The target is an HTH merR-type domain-containing protein from Cyanophyceae.

Target sequence: MQETFFTSKQAAKITGCTLRQLQYWREKGVVVPVISGTGTGRSLYYSRSDLVELAVMEYWLSVGLSFDLARQSLKMLKDKEPEFFNPEKARRWMLAWNSKMRSLKLLEFDLEDAIASLKSGQPVIPLWLDAIHEELTKRLVG

Starting minibinder: MTVIERLAERARREGFTIAGILYLVLEVAEYIEEHGENPDDFEEYEKIFERAKKKNRRFKRILQQ

Predicted structure:
Amino acid sequence: MQETFFTSKQAAKITGCTLRQLQYWREKGVVVPVISGTGTGRSLYYSRSDLVELAVMEYWLSVGLSFDLARQSLKMLKDKEPEFFNPEKARRWMLAWNSKMRSLKLLEFDLEDAIASLKSGQPVIPLWLDAIHEELTKRLVG
Amino acid sequence: MTVIERLAERARREGFTIAGILYLVLEVAEYIEEHGENPDDFEEYEKIFERAKKKNRRFKRILQQ
């Protein structure tokens, strides 16, 4: 059965995030779920696209990015691939060092460029959205 | 496990960033392509690992900004 919205507890379990992370990211406006309910009963519900954002944030942190860099990288992804939440349109990206701007930039994944950057002593962090979606799908079914 | 898998697992246990692990894998793969895979080539693999460790420290600084 396909669910459209998820509680904080479900979202954490599915994405591997902690409830504390979900609260913190909500407070910082990084991933903001929908508030549902009237009167005194309010609940937070994460959409499927919110789960993808959570999974990407969790991935960034798991591979060593600081929170601020992960937040910036998620924003770059959303700007460059507005349909990143759609597994049928998922693209492969990488964070690669841009010497001119002295910062990591989100570029389309290219194996030869990635190798060259690493060999020159610059970090490369792949983001393969198809792999992100595949892992999410496994956790939603299981 | 292959030599690459063993060294990558060691790097993961030592807290390497993914960029550091990728660098390590590339260096080991190039060594193996050039010299053949010999699991007992401990001195050379250790030299490669130590180079990767230095690169990883730089990568960590960049990622933790």

All structures and binding outcomes below were computed by a structure prediction model, and none was measured in an experiment.

## Round 1: Ile18Leu

Ile18Leu, at the start of the binder's second helix, gave a far better predicted binder than the starting design. Both side chains rested against target Val63 and Ile125, but Leu18 also formed a backbone-to-backbone hydrogen bond with that valine. Leucine branches farther from the main chain, which may have let the backbones meet while preserving the hydrophobic contact. This variant became the reference, the design on which subsequent mutations were made and judged.

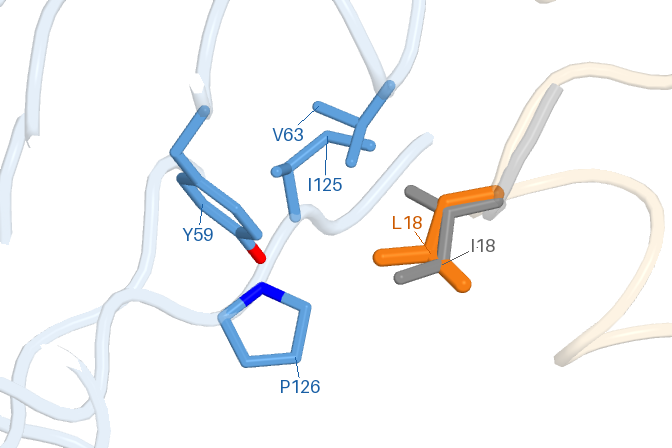
Ile18Leu, with the old side chain in gray, the new one in orange, and target Tyr59, Val63, Ile125 and Pro126 in blue. Here and below, any dashes link polar atoms that lie close in one sampled model; only those that persist from model to model count as bonds in the text.

## Round 2: Tyr23Phe

With Tyr23Phe in helix 2, computed binding went down sharply. The mutation removed only a hydroxyl group, and the ring still lay against target Leu118. Binder Leu63 even gained a contact with target Pro123, so the contacts do not explain the loss. The reference kept its tyrosine.

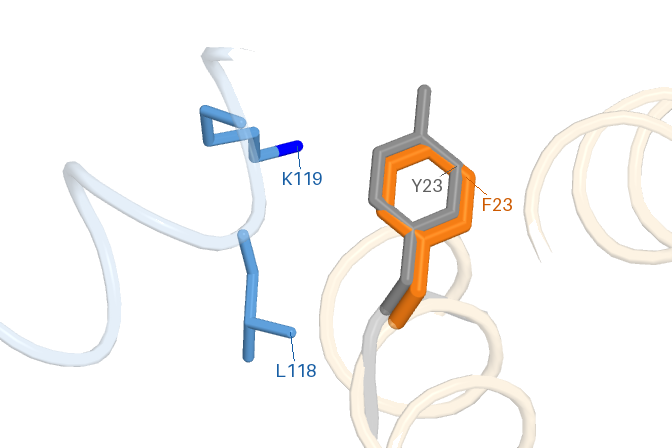
Tyr23Phe beside target Leu118 and Lys119.

## Round 3: Tyr23Phe, Glu30Gln, Leu63Ile

Combining Tyr23Phe and Glu30Gln in helix 2 with Leu63Ile in helix 3 was predicted to be severely damaging. The variant could not be placed reliably on the target. In the reference, binder Glu30 formed a salt bridge with target Lys119, while binder Leu63 touched target Leu65 and Ile125 and shared a backbone hydrogen bond with target Ser66. Losing the charge or moving the branch could have hurt, but Tyr23Phe had already been costly alone.

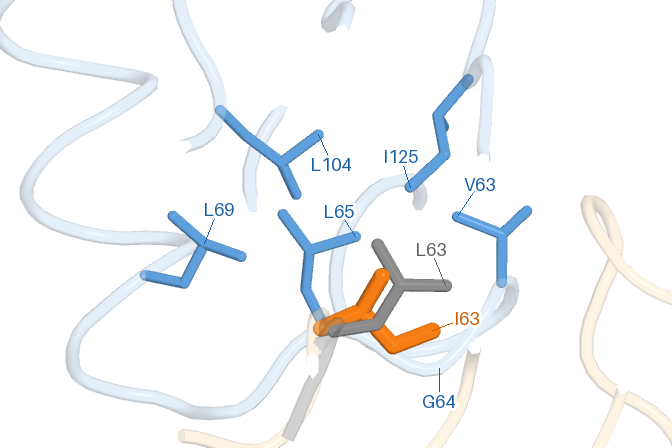
Leu63Ile among target residues including Leu65, Leu104 and Ile125.

## Round 4: Leu22Thr, Leu26Trp, Phe59Leu

Leu22Thr and Leu26Trp in helix 2, together with Phe59Leu in helix 3, made a much poorer predicted binder, with no dependable bound structure. Previously, binder Leu22 had met target Pro126, binder Leu26 had covered target Ile115 and Leu118, and binder Phe59 had spanned target Leu118, Gly121, Gln122 and Pro123. Changing polarity and size together probably spoiled this largely nonpolar fit, though no single mutation can be blamed.

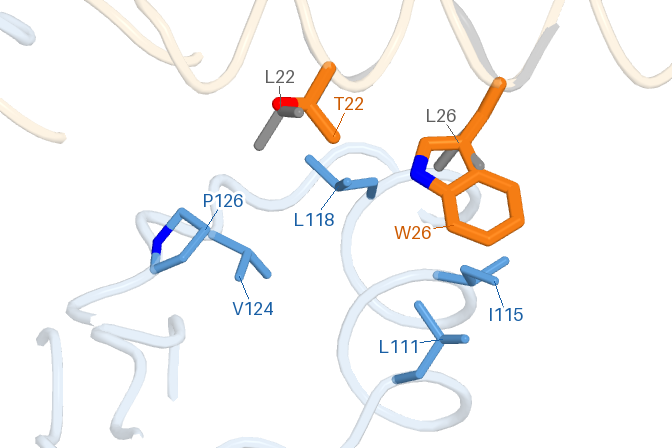
Leu26Trp and Leu22Thr laid onto the earlier design's pose, near target Ile115, Leu118 and Pro126.

## Round 5: Arg57Glu

The charge reversal Arg57Glu, in helix 3, lowered computed binding. Neither side chain made a consistent contact with the target, although binder Leu26 traded target Leu118 for Lys119. An indirect electrostatic effect is possible, but the contacts offer no clear cause. The mutation was dropped.

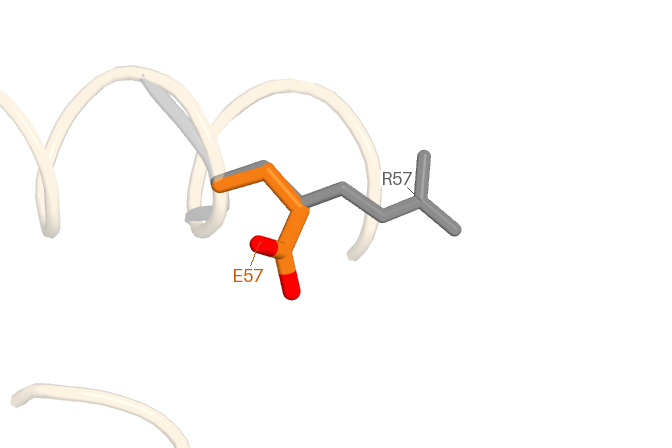
Arg57Glu, with no target residue close enough to draw.

## Round 6: Tyr23Met

Tyr23Met was predicted to be highly damaging. Methionine still reached target Leu118, but binder Leu18 lost its backbone hydrogen bond to target Val63, and binder Glu27 lost its salt bridge to target Lys119. Binder Leu26 also shifted from target Leu118 to Lys119. Replacing a rigid ring with a flexible chain may have altered how helix 2 sat on the target.

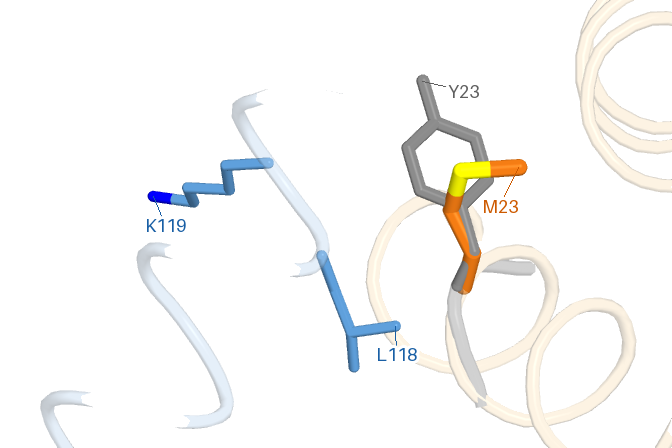
Tyr23Met next to target Leu118 and Lys119.

## Round 7: Leu18Gly, Ala19Trp, Glu30Trp

Computed binding fell steeply when helix 2 carried Leu18Gly, Ala19Trp and Glu30Trp, and the binder's position became uncertain. Glycine removed the side chain that had met target Val63 and Ile125. One tryptophan replaced a small alanine next to target Pro123, and the other removed a charged partner of target Lys119. A cavity, crowding or the missing salt bridge could each have contributed.

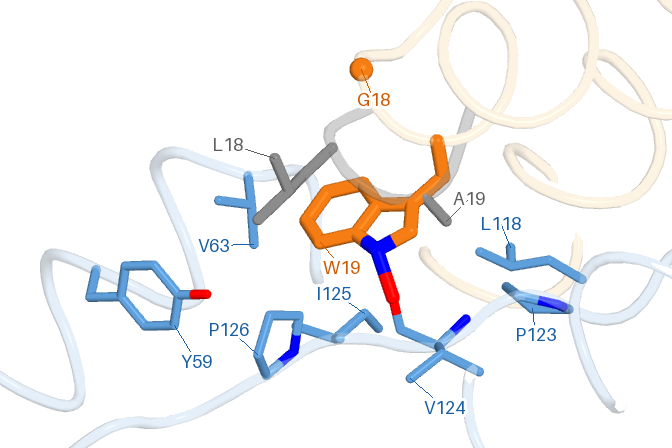
Ala19Trp and Leu18Gly with target residues including Val63, Pro123 and Ile125.

## Round 8: Tyr23Leu

Tyr23Leu produced a poorer predicted binder than the reference. Leucine kept the contact with target Leu118, but as with methionine, the backbone bond to target Val63 and the salt bridge from binder Glu27 disappeared. This time binder Lys55 gained a hydrogen bond to the backbone of target Lys119, which may have softened the loss.

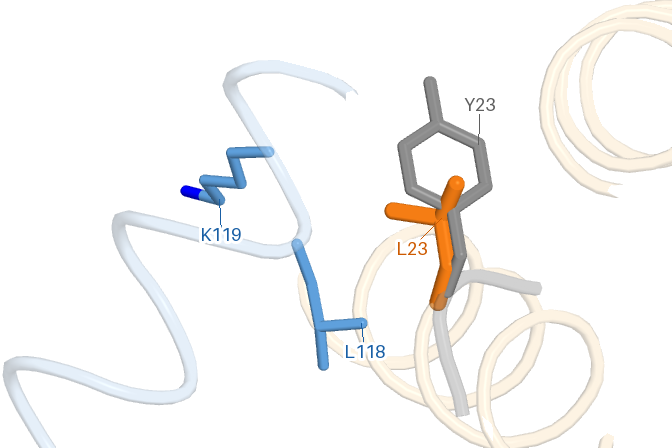
Tyr23Leu alongside target Leu118 and Lys119.

## Round 9: Phe59Val

On its own, Phe59Val sent computed binding far down. No trustworthy bound arrangement emerged. The phenylalanine ring had stretched from target Leu118 across the target loop of Gly121, Gln122 and Pro123. Valine was probably too short to cover that surface, and it is also less suited to a helix.

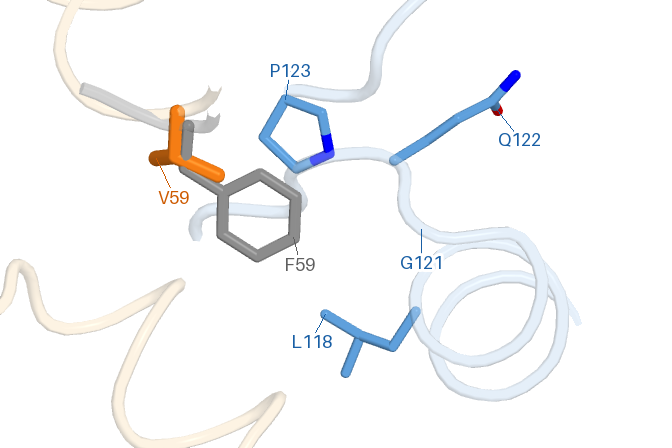
Phe59Val with target Leu118, Gly121, Gln122 and Pro123.

## Round 10: Glu27Gln, Phe59Leu, Gln65Val

The variant carrying Glu27Gln, Phe59Leu and Gln65Val was a far poorer predicted binder, and its placement was unresolved. Binder Glu27, in helix 2, had paired with target Lys119, while the binder's terminal Gln65 had only grazed target Ser66. Losing the ring at binder position 59 is a plausible contributor, given round 9, but the effects were not separated.

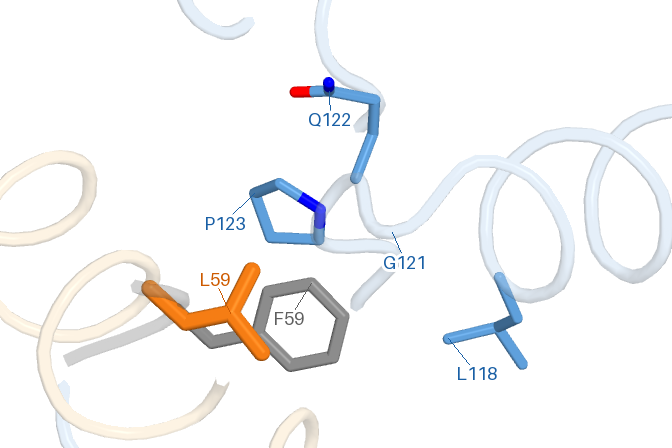
Phe59Leu near target Leu118, Gly121, Gln122 and Pro123.

## Round 11: Leu18Met, Ala19Lys, Phe59Val

Together, Leu18Met, Ala19Lys and Phe59Val were predicted to be very damaging. The model again found no convincing complex. Lysine put a long, charged chain where alanine had met target Pro123, and methionine replaced the leucine facing target Val63 and Ile125. Since Phe59Val alone had a similar outcome, this round says little about its companions.

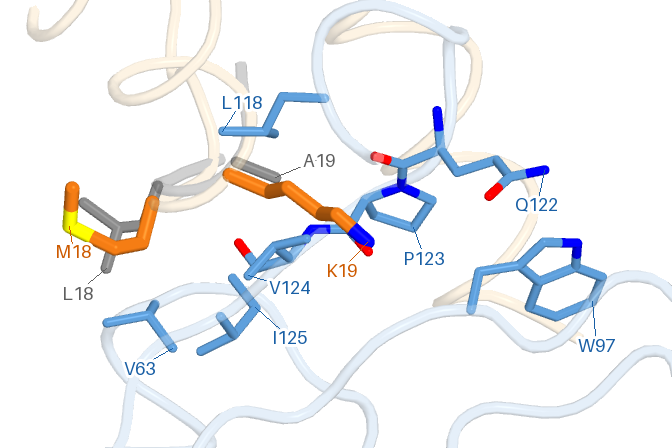
Leu18Met and Ala19Lys laid onto the earlier design's pose, near target Val63, Pro123 and Ile125.

## Round 12: Phe59Asp

Phe59Asp caused a large drop in computed binding and left the binder without a well-defined position. Aspartate is short, charged and costly to remove from water. It was probably a poor match for target Leu118 and Pro123, whose nonpolar surfaces the ring had covered.

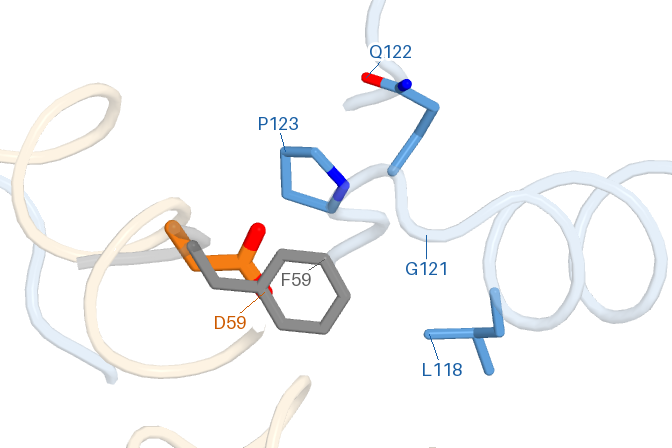
Phe59Asp beside target Leu118, Gly121, Gln122 and Pro123.

## Round 13: Thr17Val

Thr17Val, in the loop leading into helix 2, was predicted to be advantageous. Threonine had only brushed target Val63, whereas valine settled against target Gly64. Swapping a hydroxyl for a methyl group may have favored close packing there.

Elsewhere, binder Leu63 gained contacts with target Leu104 and Pro123, while binder Leu18 let go of target Ile125 and binder Ile62 of target Leu104. The variant, carrying Ile18Leu and Thr17Val, became the reference.

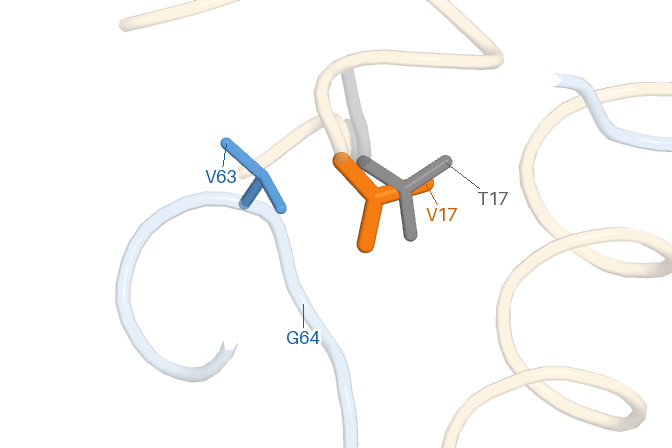
Thr17Val next to target Val63 and Gly64.

## Round 14: Leu18Phe, Tyr23Leu, Phe59Leu

Against the new reference, Leu18Phe, Tyr23Leu and Phe59Leu gave a much poorer predicted binder. The complex was too uncertain for new contacts to be read. The set added bulk facing target Val63 and removed aromatic rings from around target Leu118, so it may have crowded one patch while underfilling another.

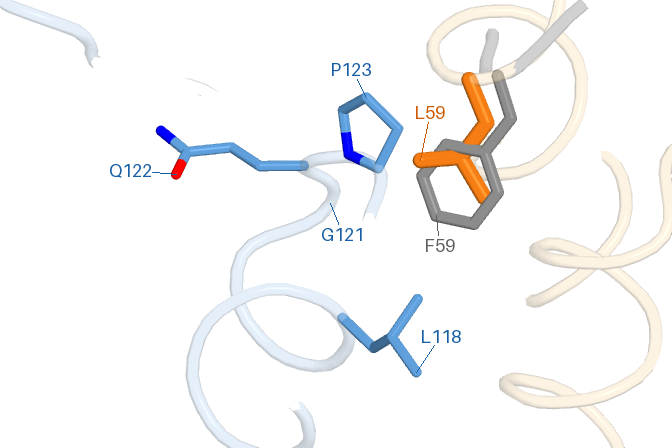
Phe59Leu with target Leu118, Gly121, Gln122 and Pro123.

## Round 15: Tyr23Val

Tyr23Val was predicted to be tolerated, leaving computed binding about level. Like tyrosine, valine touched target Leu118. Binder Leu22 now reached that residue too, and binder Lys55 hydrogen-bonded to the backbone of target Lys119, perhaps compensating for the smaller side chain.

Neither ring nor hydroxyl was therefore essential here, although the earlier single substitutions were made on a different reference. With no clear gain, tyrosine stayed.

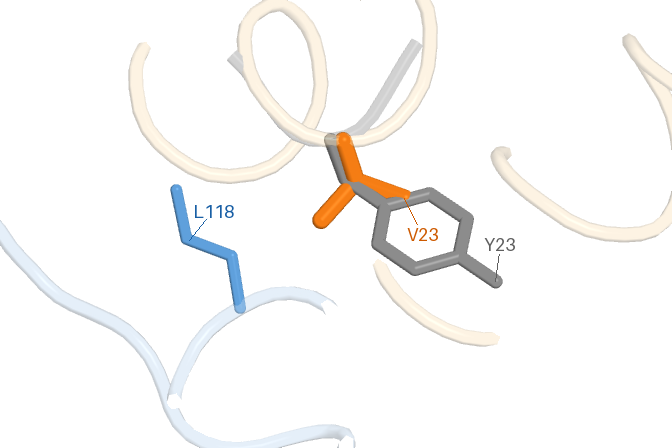
Tyr23Val beside target Leu118.

## Round 16: Val17Thr, Ala19Thr, Asn56Asp

Computed binding went down a long way with Val17Thr, Ala19Thr and Asn56Asp. Binder Thr19 kept alanine's contact with target Pro123 and added a hydrogen bond to the backbone of target Val124. However, binder Thr17 merely skimmed target Val63, binder Phe59 lost target Leu118, and binder Leu63 lost target Leu104 and Pro123.

Position 56, in binder helix 3, had no stable target contact before or after. Lost packing may have outweighed the new hydrogen bond, and the set was discarded.

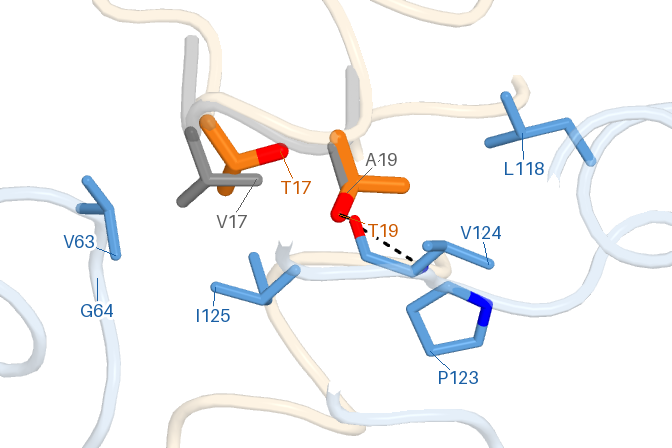
Ala19Thr and Val17Thr near target Val63, Gly64, Pro123 and Val124.

## Round 17: Val17Tyr

Val17Tyr made a poorer predicted binder. Tyrosine still lay against target Gly64, but binder Leu18 lost its backbone bond to target Val63, and binder Leu63 no longer reached target Leu104 or Pro123. The large ring may have kept the neighboring backbones from approaching closely.

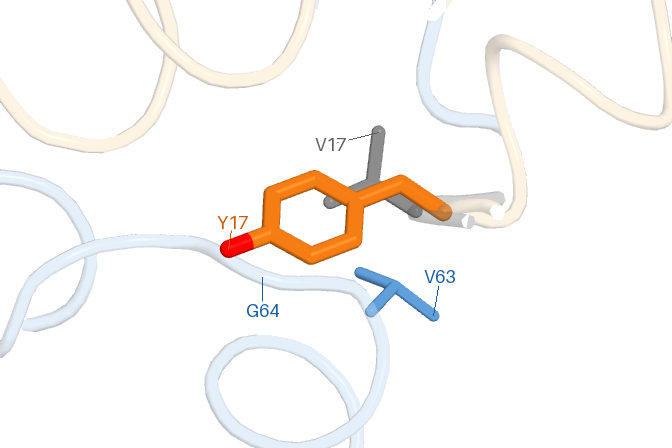
Val17Tyr alongside target Val63 and Gly64.

## Round 18: Val17Asn, Ala19Pro, Leu26Val

Computed binding went up with Val17Asn, Ala19Pro and Leu26Val. Binder Asn17 touched target Val63 and Gly64 only lightly, and binder Val26 kept target Ile115 while giving up target Lys119. Binder Pro19 retained the contact with target Pro123 and extended to target Ile125. Proline often fits in the first turn of a helix, so it may have added both rigidity and nonpolar surface.

Binder Tyr23 also reached target Lys119, binder Lys55 hydrogen-bonded to that residue's backbone, and binder Arg58 leaned on target Gly121. No mutation can be credited individually, and all three passed into the new reference.

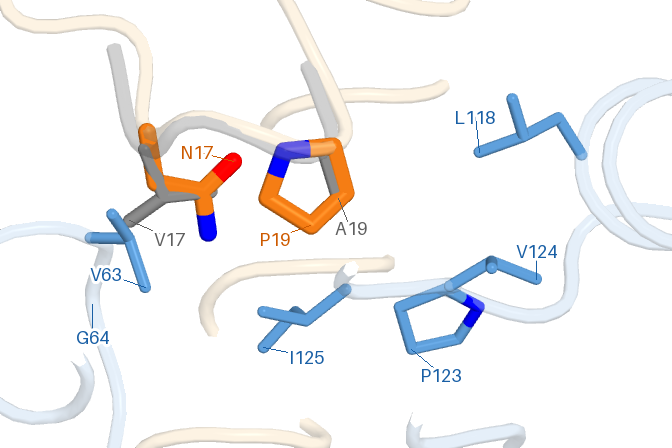
Ala19Pro and Val17Asn near target Val63, Gly64, Pro123 and Ile125.

## Round 19: Gln64Phe

Gln64Phe, at the end of helix 3, was predicted to be strongly damaging. Glutamine had hydrogen-bonded to the backbone of target Gly64, which phenylalanine scarcely reached. The backbone bonds from binder Leu18 to target Val63 and from binder Gln65 to target Ser66 vanished too. This suggests that the amide helped secure the binder along the target loop, and glutamine was retained.

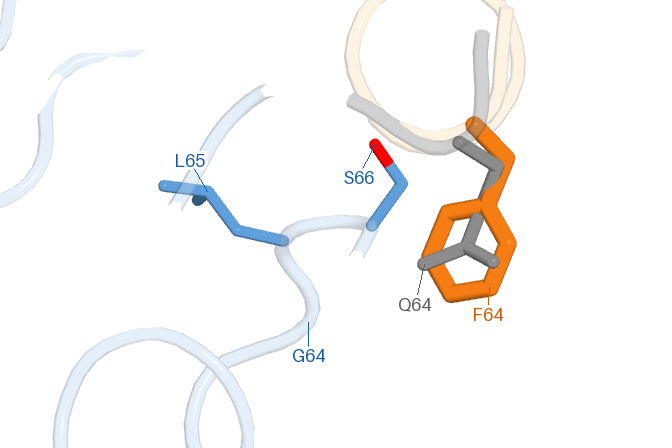
Gln64Phe with target Gly64, Leu65 and Ser66.

## The final design

The round 18 variant was the best overall and a far better predicted binder than the start, from which it differed by Thr17Asn, Ile18Leu, Ala19Pro and Leu26Val.

Final sequence: MTVIERLAERARREGFNLPGILYLVVEVAEYIEEHGENPDDFEEYEKIFERAKKKNRRFKRILQQ

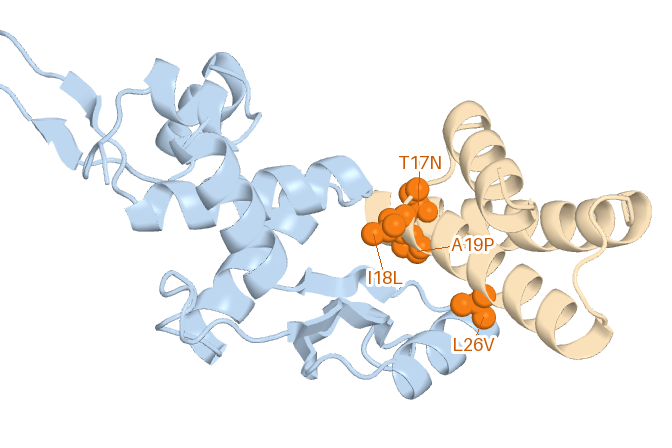
The final complex, with the target in pale blue, the binder in pale orange and side chains that differ from the start as orange spheres.

## What this target wants

The predictions favor a closely fitted hydrophobic interface. Binder Phe59 covers target Leu118 and the Gly121 to Pro123 loop, and every variant lacking that ring fared far worse. Binder position 18 favors leucine over isoleucine against target Val63. Binder Leu22, Ile62 and Leu63 extend the nonpolar surface to target Pro126, Trp97 and Ile125, respectively, although none was mutated alone.

Polar contacts complete the modelled interface. Binder Leu18, Leu63, Gln64 and Gln65 hydrogen-bond along target Val63 to Ser66. Binder Lys55 and Arg58 bond to the backbone at target Lys119 and Gly121, and binder Glu30 supplies a negative charge for that target lysine.

Compact residues are favored at binder position 17, either valine or asparagine in combination with Pro19 and Val26. Binder position 23 suits tyrosine and tolerated valine, whereas phenylalanine, methionine and leucine lowered computed binding. The predictions also argue against tyrosine at binder position 17, glutamate at 57, smaller or charged side chains at 59, and phenylalanine in place of the hydrogen-bonding amide at 64.